The starting design is a 70-residue minibinder that lays two helices against its target, a tyrosine specific protein phosphatases domain-containing protein from unclassified Caudoviricetes. All structures and outcomes here are computed predictions, with no binding measured.

Target sequence: MQKLIEVHRKRHGISYIPRGYVKDLADGVNIISIVSDGDSRPNFKPEQKVLELTDMMFGLNGEDHQKALAFLDSLNGENVFIHCEMGQQRSKNMARWLQHHRPRYHISRHTTDFCMATLVR

Starting design: MSPKEIKEIKKKIIEYVAILDEISDEILKIVEDVEDKGSISPEDQKLLKEYKKEFDYYEREVIRLMRLLQ

On binder helix 1, Leu20, Asp21 and Ser24 gather around target Gln89, Asp25 forms a salt bridge with target Arg96, and Glu35 hydrogen-bonds to target Trp97 and His101. Helix 2 runs from target Leu60 and Met57 past Met86 to Leu119, pairing its own Glu59 with target Arg90. Each step makes one substitution in the incumbent, the best design so far, which is replaced only when a variant outranks it.

## Step 1: Leu20Gly

Binder Leu20, in helix 1, rests against target Gln89. With glycine there, the design scores below the incumbent and cannot be placed reliably on the target. Glycine probably costs both packing surface and helix stability.

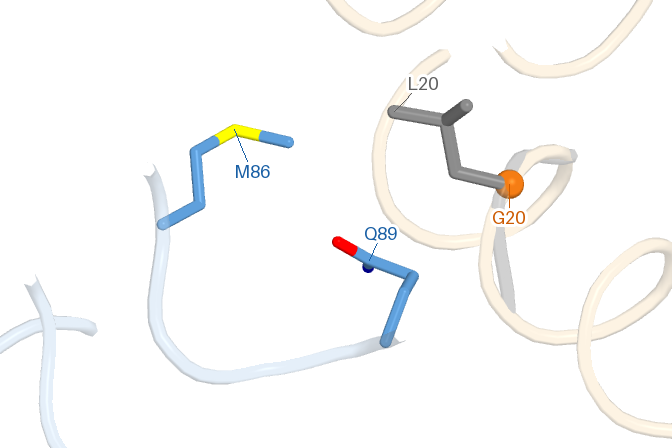
Leu20Gly overlaid on the earlier pose, with the old residue in gray, the new in orange, and target Met86 and Gln89 in blue. Here and below, any dashes link polar atoms that lie close in one sampled model; the text goes by what most predictions agree on, which may be fewer bonds.

## Step 2: Val62Pro

Proline replaces binder Val62, a helix 2 residue touching target Met86. The substitution is predicted to be deleterious. No dependable pose emerges, plausibly because proline lacks the amide hydrogen that a helical backbone needs.

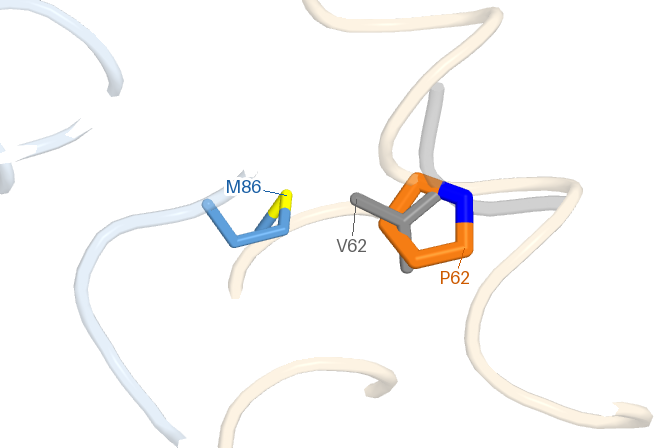
Val62Pro beside target Met86.

## Step 3: Ile13Trp

Binder Ile13, in helix 1, has no consistent contact with the target. The tryptophan variant ranks lower, and its placement is uncertain. Contacts offer no explanation, although the large indole may be hard to accommodate.

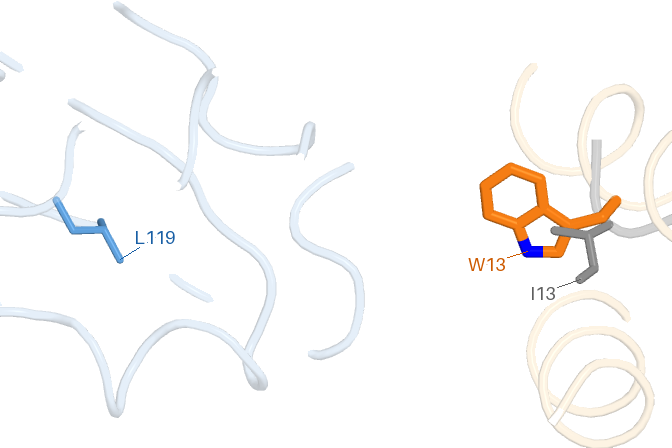
Ile13Trp near target Leu119.

## Step 4: Lys52Tyr

On helix 2, binder Lys52 lies against target Met57. Tyrosine here is inferior by the score and leaves the binding mode unresolved. A rigid ring may fit poorly where the flexible, charged lysine sits.

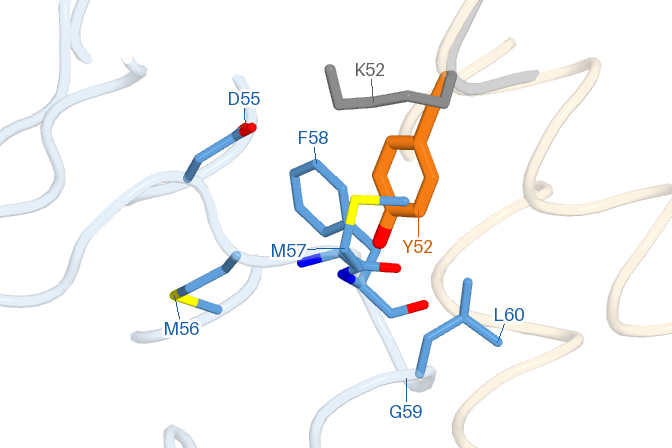
Lys52Tyr superimposed on the earlier pose, alongside target residues Asp55 to Leu60.

## Step 5: Ile63Gly

This substitution removes the helix 2 side chain that meets target Glu85. The variant ranks lower, with no trustworthy pose. Lost packing and a more flexible helix are both reasonable suspects.

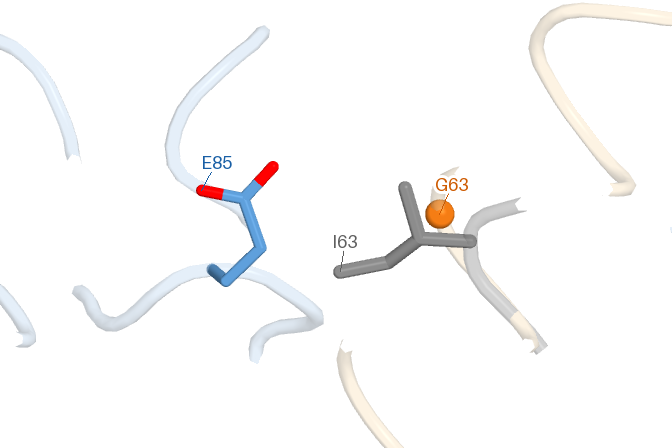
Ile63Gly next to target Glu85.

## Step 6: Leu28Phe

Binder Leu28, in helix 1, sits against Asn93 and Arg96 on a target helix. Phenylalanine scores above the incumbent and is carried forward.

The ring keeps both contacts and also reaches target Trp97, while binder Leu20 picks up target Met86. A broader, aromatic side chain seems to suit this surface, where it can pack against the tryptophan's indole.

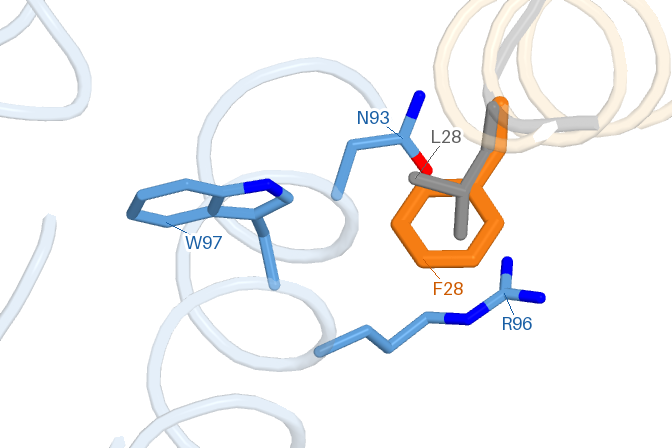
Leu28Phe with target Asn93, Arg96 and Trp97.

## Step 7: Phe55Tyr

A hydroxyl is added to binder Phe55, which in the incumbent reaches from helix 2 to target Phe58, Gln89 and Arg90. The design ranks far lower. Its pose is too uncertain to read, but the cost of partly burying a polar group is a possible cause.

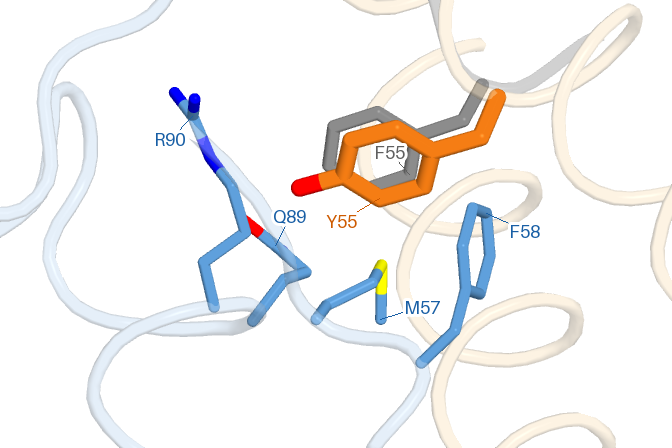
Phe55Tyr among target Met57, Phe58, Gln89 and Arg90.

## Step 8: Glu32Phe

Binder Glu32 lies one helical turn beyond Phe28 and makes no lasting target contact. Changing it to phenylalanine is predicted to be strongly beneficial, so the incumbent now carries Leu28Phe and Glu32Phe.

The new ring lies against target Trp97 and His100, probably extending the aromatic patch begun by binder Phe28. Binder Glu35 stops packing against target Trp97. Farther away, binder Lys10 gains a hydrogen bond to the backbone of target Leu119, and binder Ile14 meets target Cys115 and Leu119, so better seating of the whole helix may contribute.

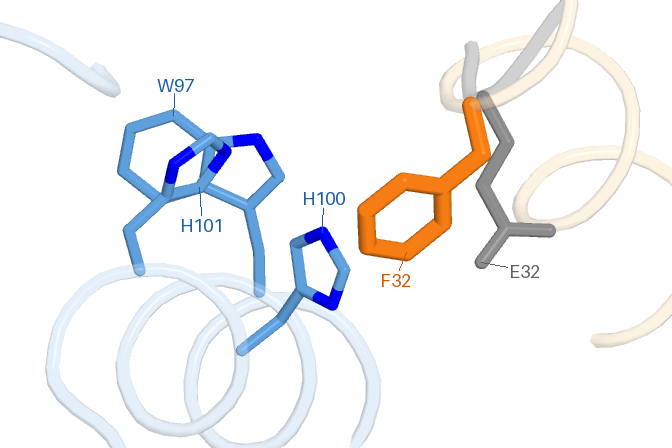
Glu32Phe with target Trp97, His100 and His101.

## Step 9: Ile63Glu

Binder Ile63, still touching target Glu85, becomes an acidic residue. The result scores far below the incumbent.

Glu63 forms a salt bridge with target Arg90, but binder Glu59 and Val62 both lose their packing against target Met86. The new ion pair apparently fails to repay that loss, and the carboxylate may also be repelled by target Glu85 and binder Glu59.

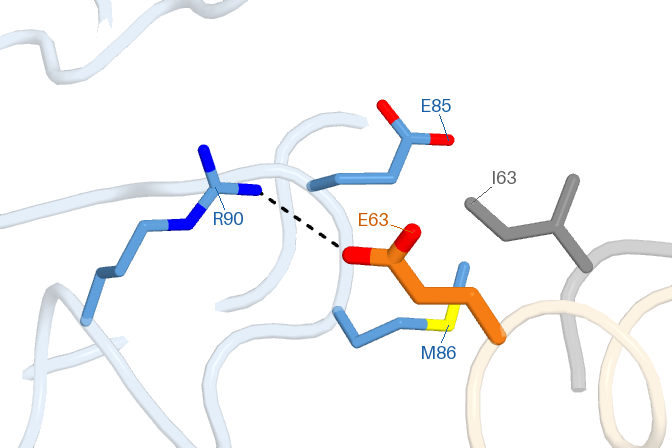
Ile63Glu with target Glu85, Met86 and Arg90.

## Step 10: Glu59Phe

In helix 2, binder Glu59 touches target Met86 and pairs with target Arg90. By the score, phenylalanine is markedly inferior, and the complex has no well-defined arrangement. The likely cost is the salt bridge, which a ring cannot make, perhaps compounded by added bulk.

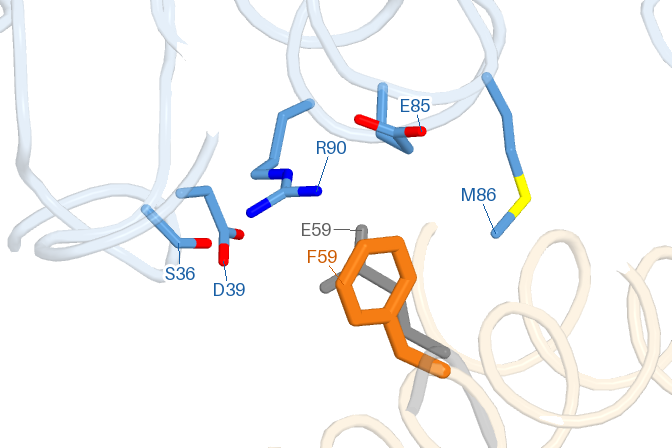
Glu59Phe laid onto the earlier pose, near target Ser36, Asp39, Glu85, Met86 and Arg90.

## Step 11: Phe55Tyr

This substitution recurs, now with Phe32 in the binder and Phe55 contacting target Met57 and Gln89. It is predicted to be deleterious.

Tyr55 packs against target Phe58 and Gln89 and hydrogen-bonds to the latter, but leaves Met57. Since tyrosine loses in both backgrounds, the site seems to prefer a nonpolar ring even when a hydrogen bond is available.

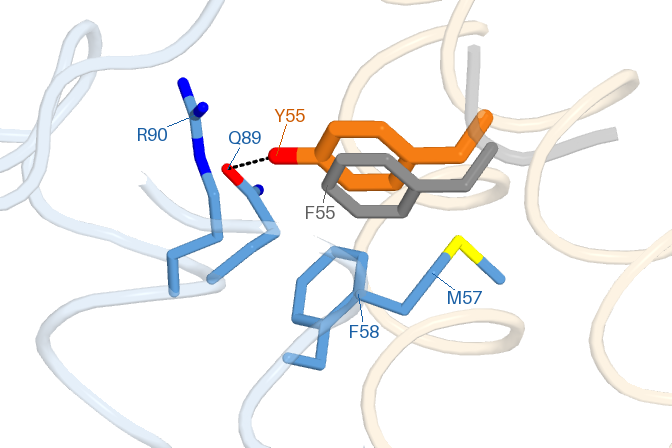
Phe55Tyr shown with target Met57, Phe58, Gln89 and Arg90.

## Step 12: Val17Asn

Asparagine takes the place of binder Val17, which nestles against target Phe114 and Cys115 from helix 1. The variant ranks lower.

Asn17 hydrogen-bonds to target Gln88 and Gln89 instead, and the binder shifts. Binder Asp21 gains a salt bridge with target Lys92, but binder Lys10, Ile13 and Ile14 lose contacts at target Leu119 and Cys115. The added polar interactions appear to be worth less than the hydrophobic packing they displace.

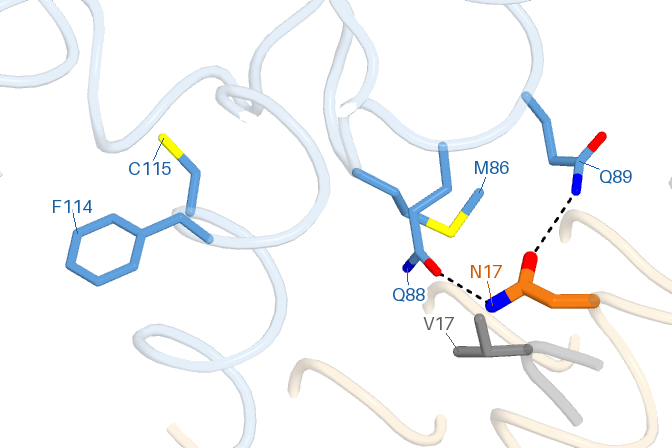
Val17Asn with target Gln88, Gln89, Phe114 and Cys115.

## Step 13: Met66Phe

Near the end of helix 2, binder Met66 touches target Phe114 and Thr118. Phenylalanine scores below the incumbent.

The ring settles on target Met86 and Leu119, and the pose moves. Despite some new contacts, binder Ile14 parts from target Cys115 and Leu119, and binder Val17 from target Phe114. The stiffer side chain may push helix 1 off this patch.

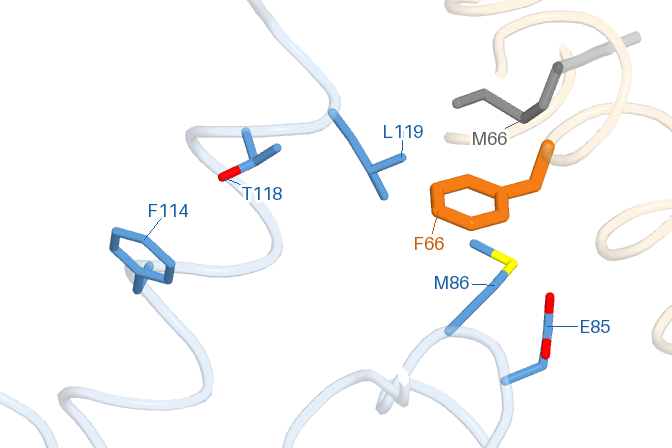
Met66Phe amid target Met86, Phe114, Thr118 and Leu119.

## Step 14: Ile40Val

Binder Ile40, in the connecting loop, only grazes target Leu60. Shortening it to valine is predicted to be neutral, and the incumbent keeps isoleucine. Val40 packs against target Leu60 and binder Glu35 regains packing with target Trp97, but these contacts seem to add little.

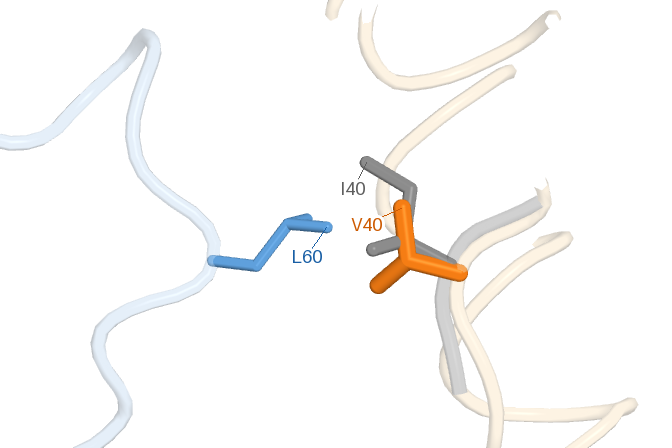
Ile40Val beside target Leu60.

## Step 15: Phe28Met

Methionine replaces binder Phe28, which covers target Asn93, Arg96 and Trp97. The design is inferior by the score.

Met28 reaches the same residues, while at the other end of the helix binder Lys10 and Ile13 trade contacts with target Leu119 for Val120. With both leucine and methionine ranking below phenylalanine, the flat ring probably matters beyond simply reaching target Trp97.

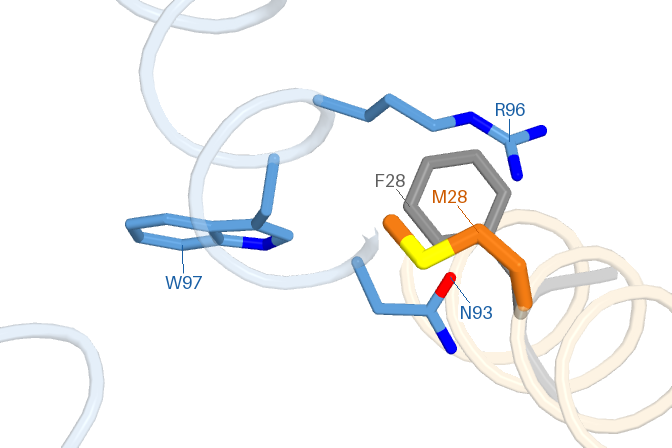
Phe28Met with target Asn93, Arg96 and Trp97.

## Step 16: Ile63Leu

Binder Ile63, against target Glu85, is exchanged for its isomer. The variant scores about level with the incumbent and is not adopted. Leu63 keeps the same contact. Taken with glycine and glutamate, this suggests that the position needs aliphatic bulk, with either branching pattern.

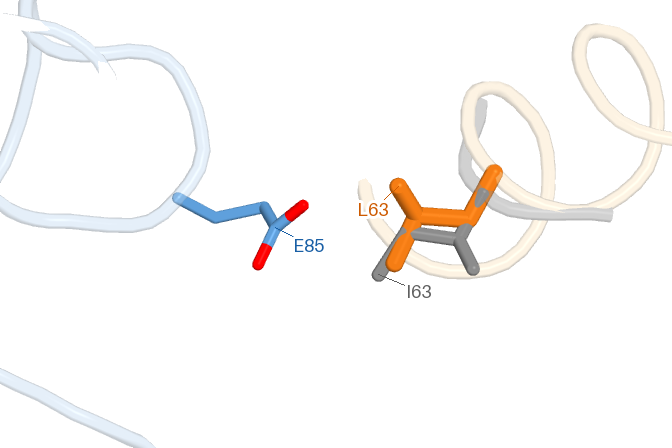
Ile63Leu beside target Glu85.

## The best design and what the target wants

The best design is the one from step 8, carrying Leu28Phe and Glu32Phe. It ranks far higher than the start, and its interface is predicted with confidence.

Final design: MSPKEIKEIKKKIIEYVAILDEISDEIFKIVFDVEDKGSISPEDQKLLKEYKKEFDYYEREVIRLMRLLQ

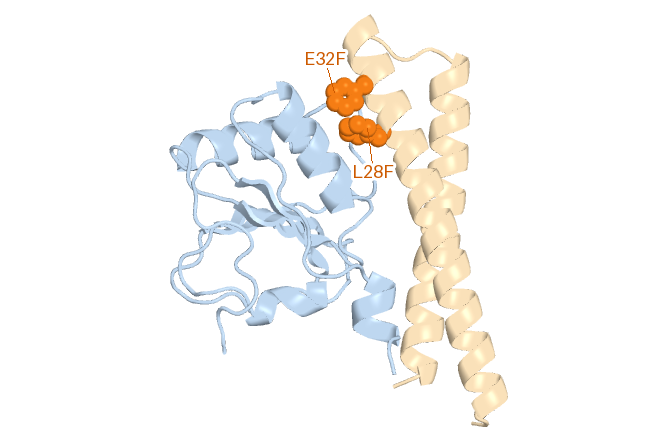
The final complex, with the target in pale blue, the binder in pale orange, and binder Phe28 and Phe32 as orange spheres.

The predictions favor aromatic rings at binder positions 28 and 32, covering target Asn93, Arg96, Trp97 and His100, with the larger gain at 32. Toward the other end of the interface they favor nonpolar side chains of modest size, with binder Ile13, Val17 and Met66 on the target patch of Phe114, Cys115, Thr118 and Leu119. Elsewhere they prefer binder Leu20 and Phe55 against target Gln89, binder Lys52 against target Met57, binder Val62 against target Met86, and isoleucine or leucine at 63 against target Glu85.

Among polar contacts, the predictions support keeping binder Glu59 paired with target Arg90. Binder Asp21, Asp25 and Glu35 also make modelled polar contacts, though no substitution tests them.

The changes to avoid, on this evidence, are glycine or proline at helical contact sites, larger aromatics at binder positions 13, 52, 59 and 66, and polar groups at 17, 55 and 63, where even a new hydrogen bond or salt bridge accompanies a lower rank.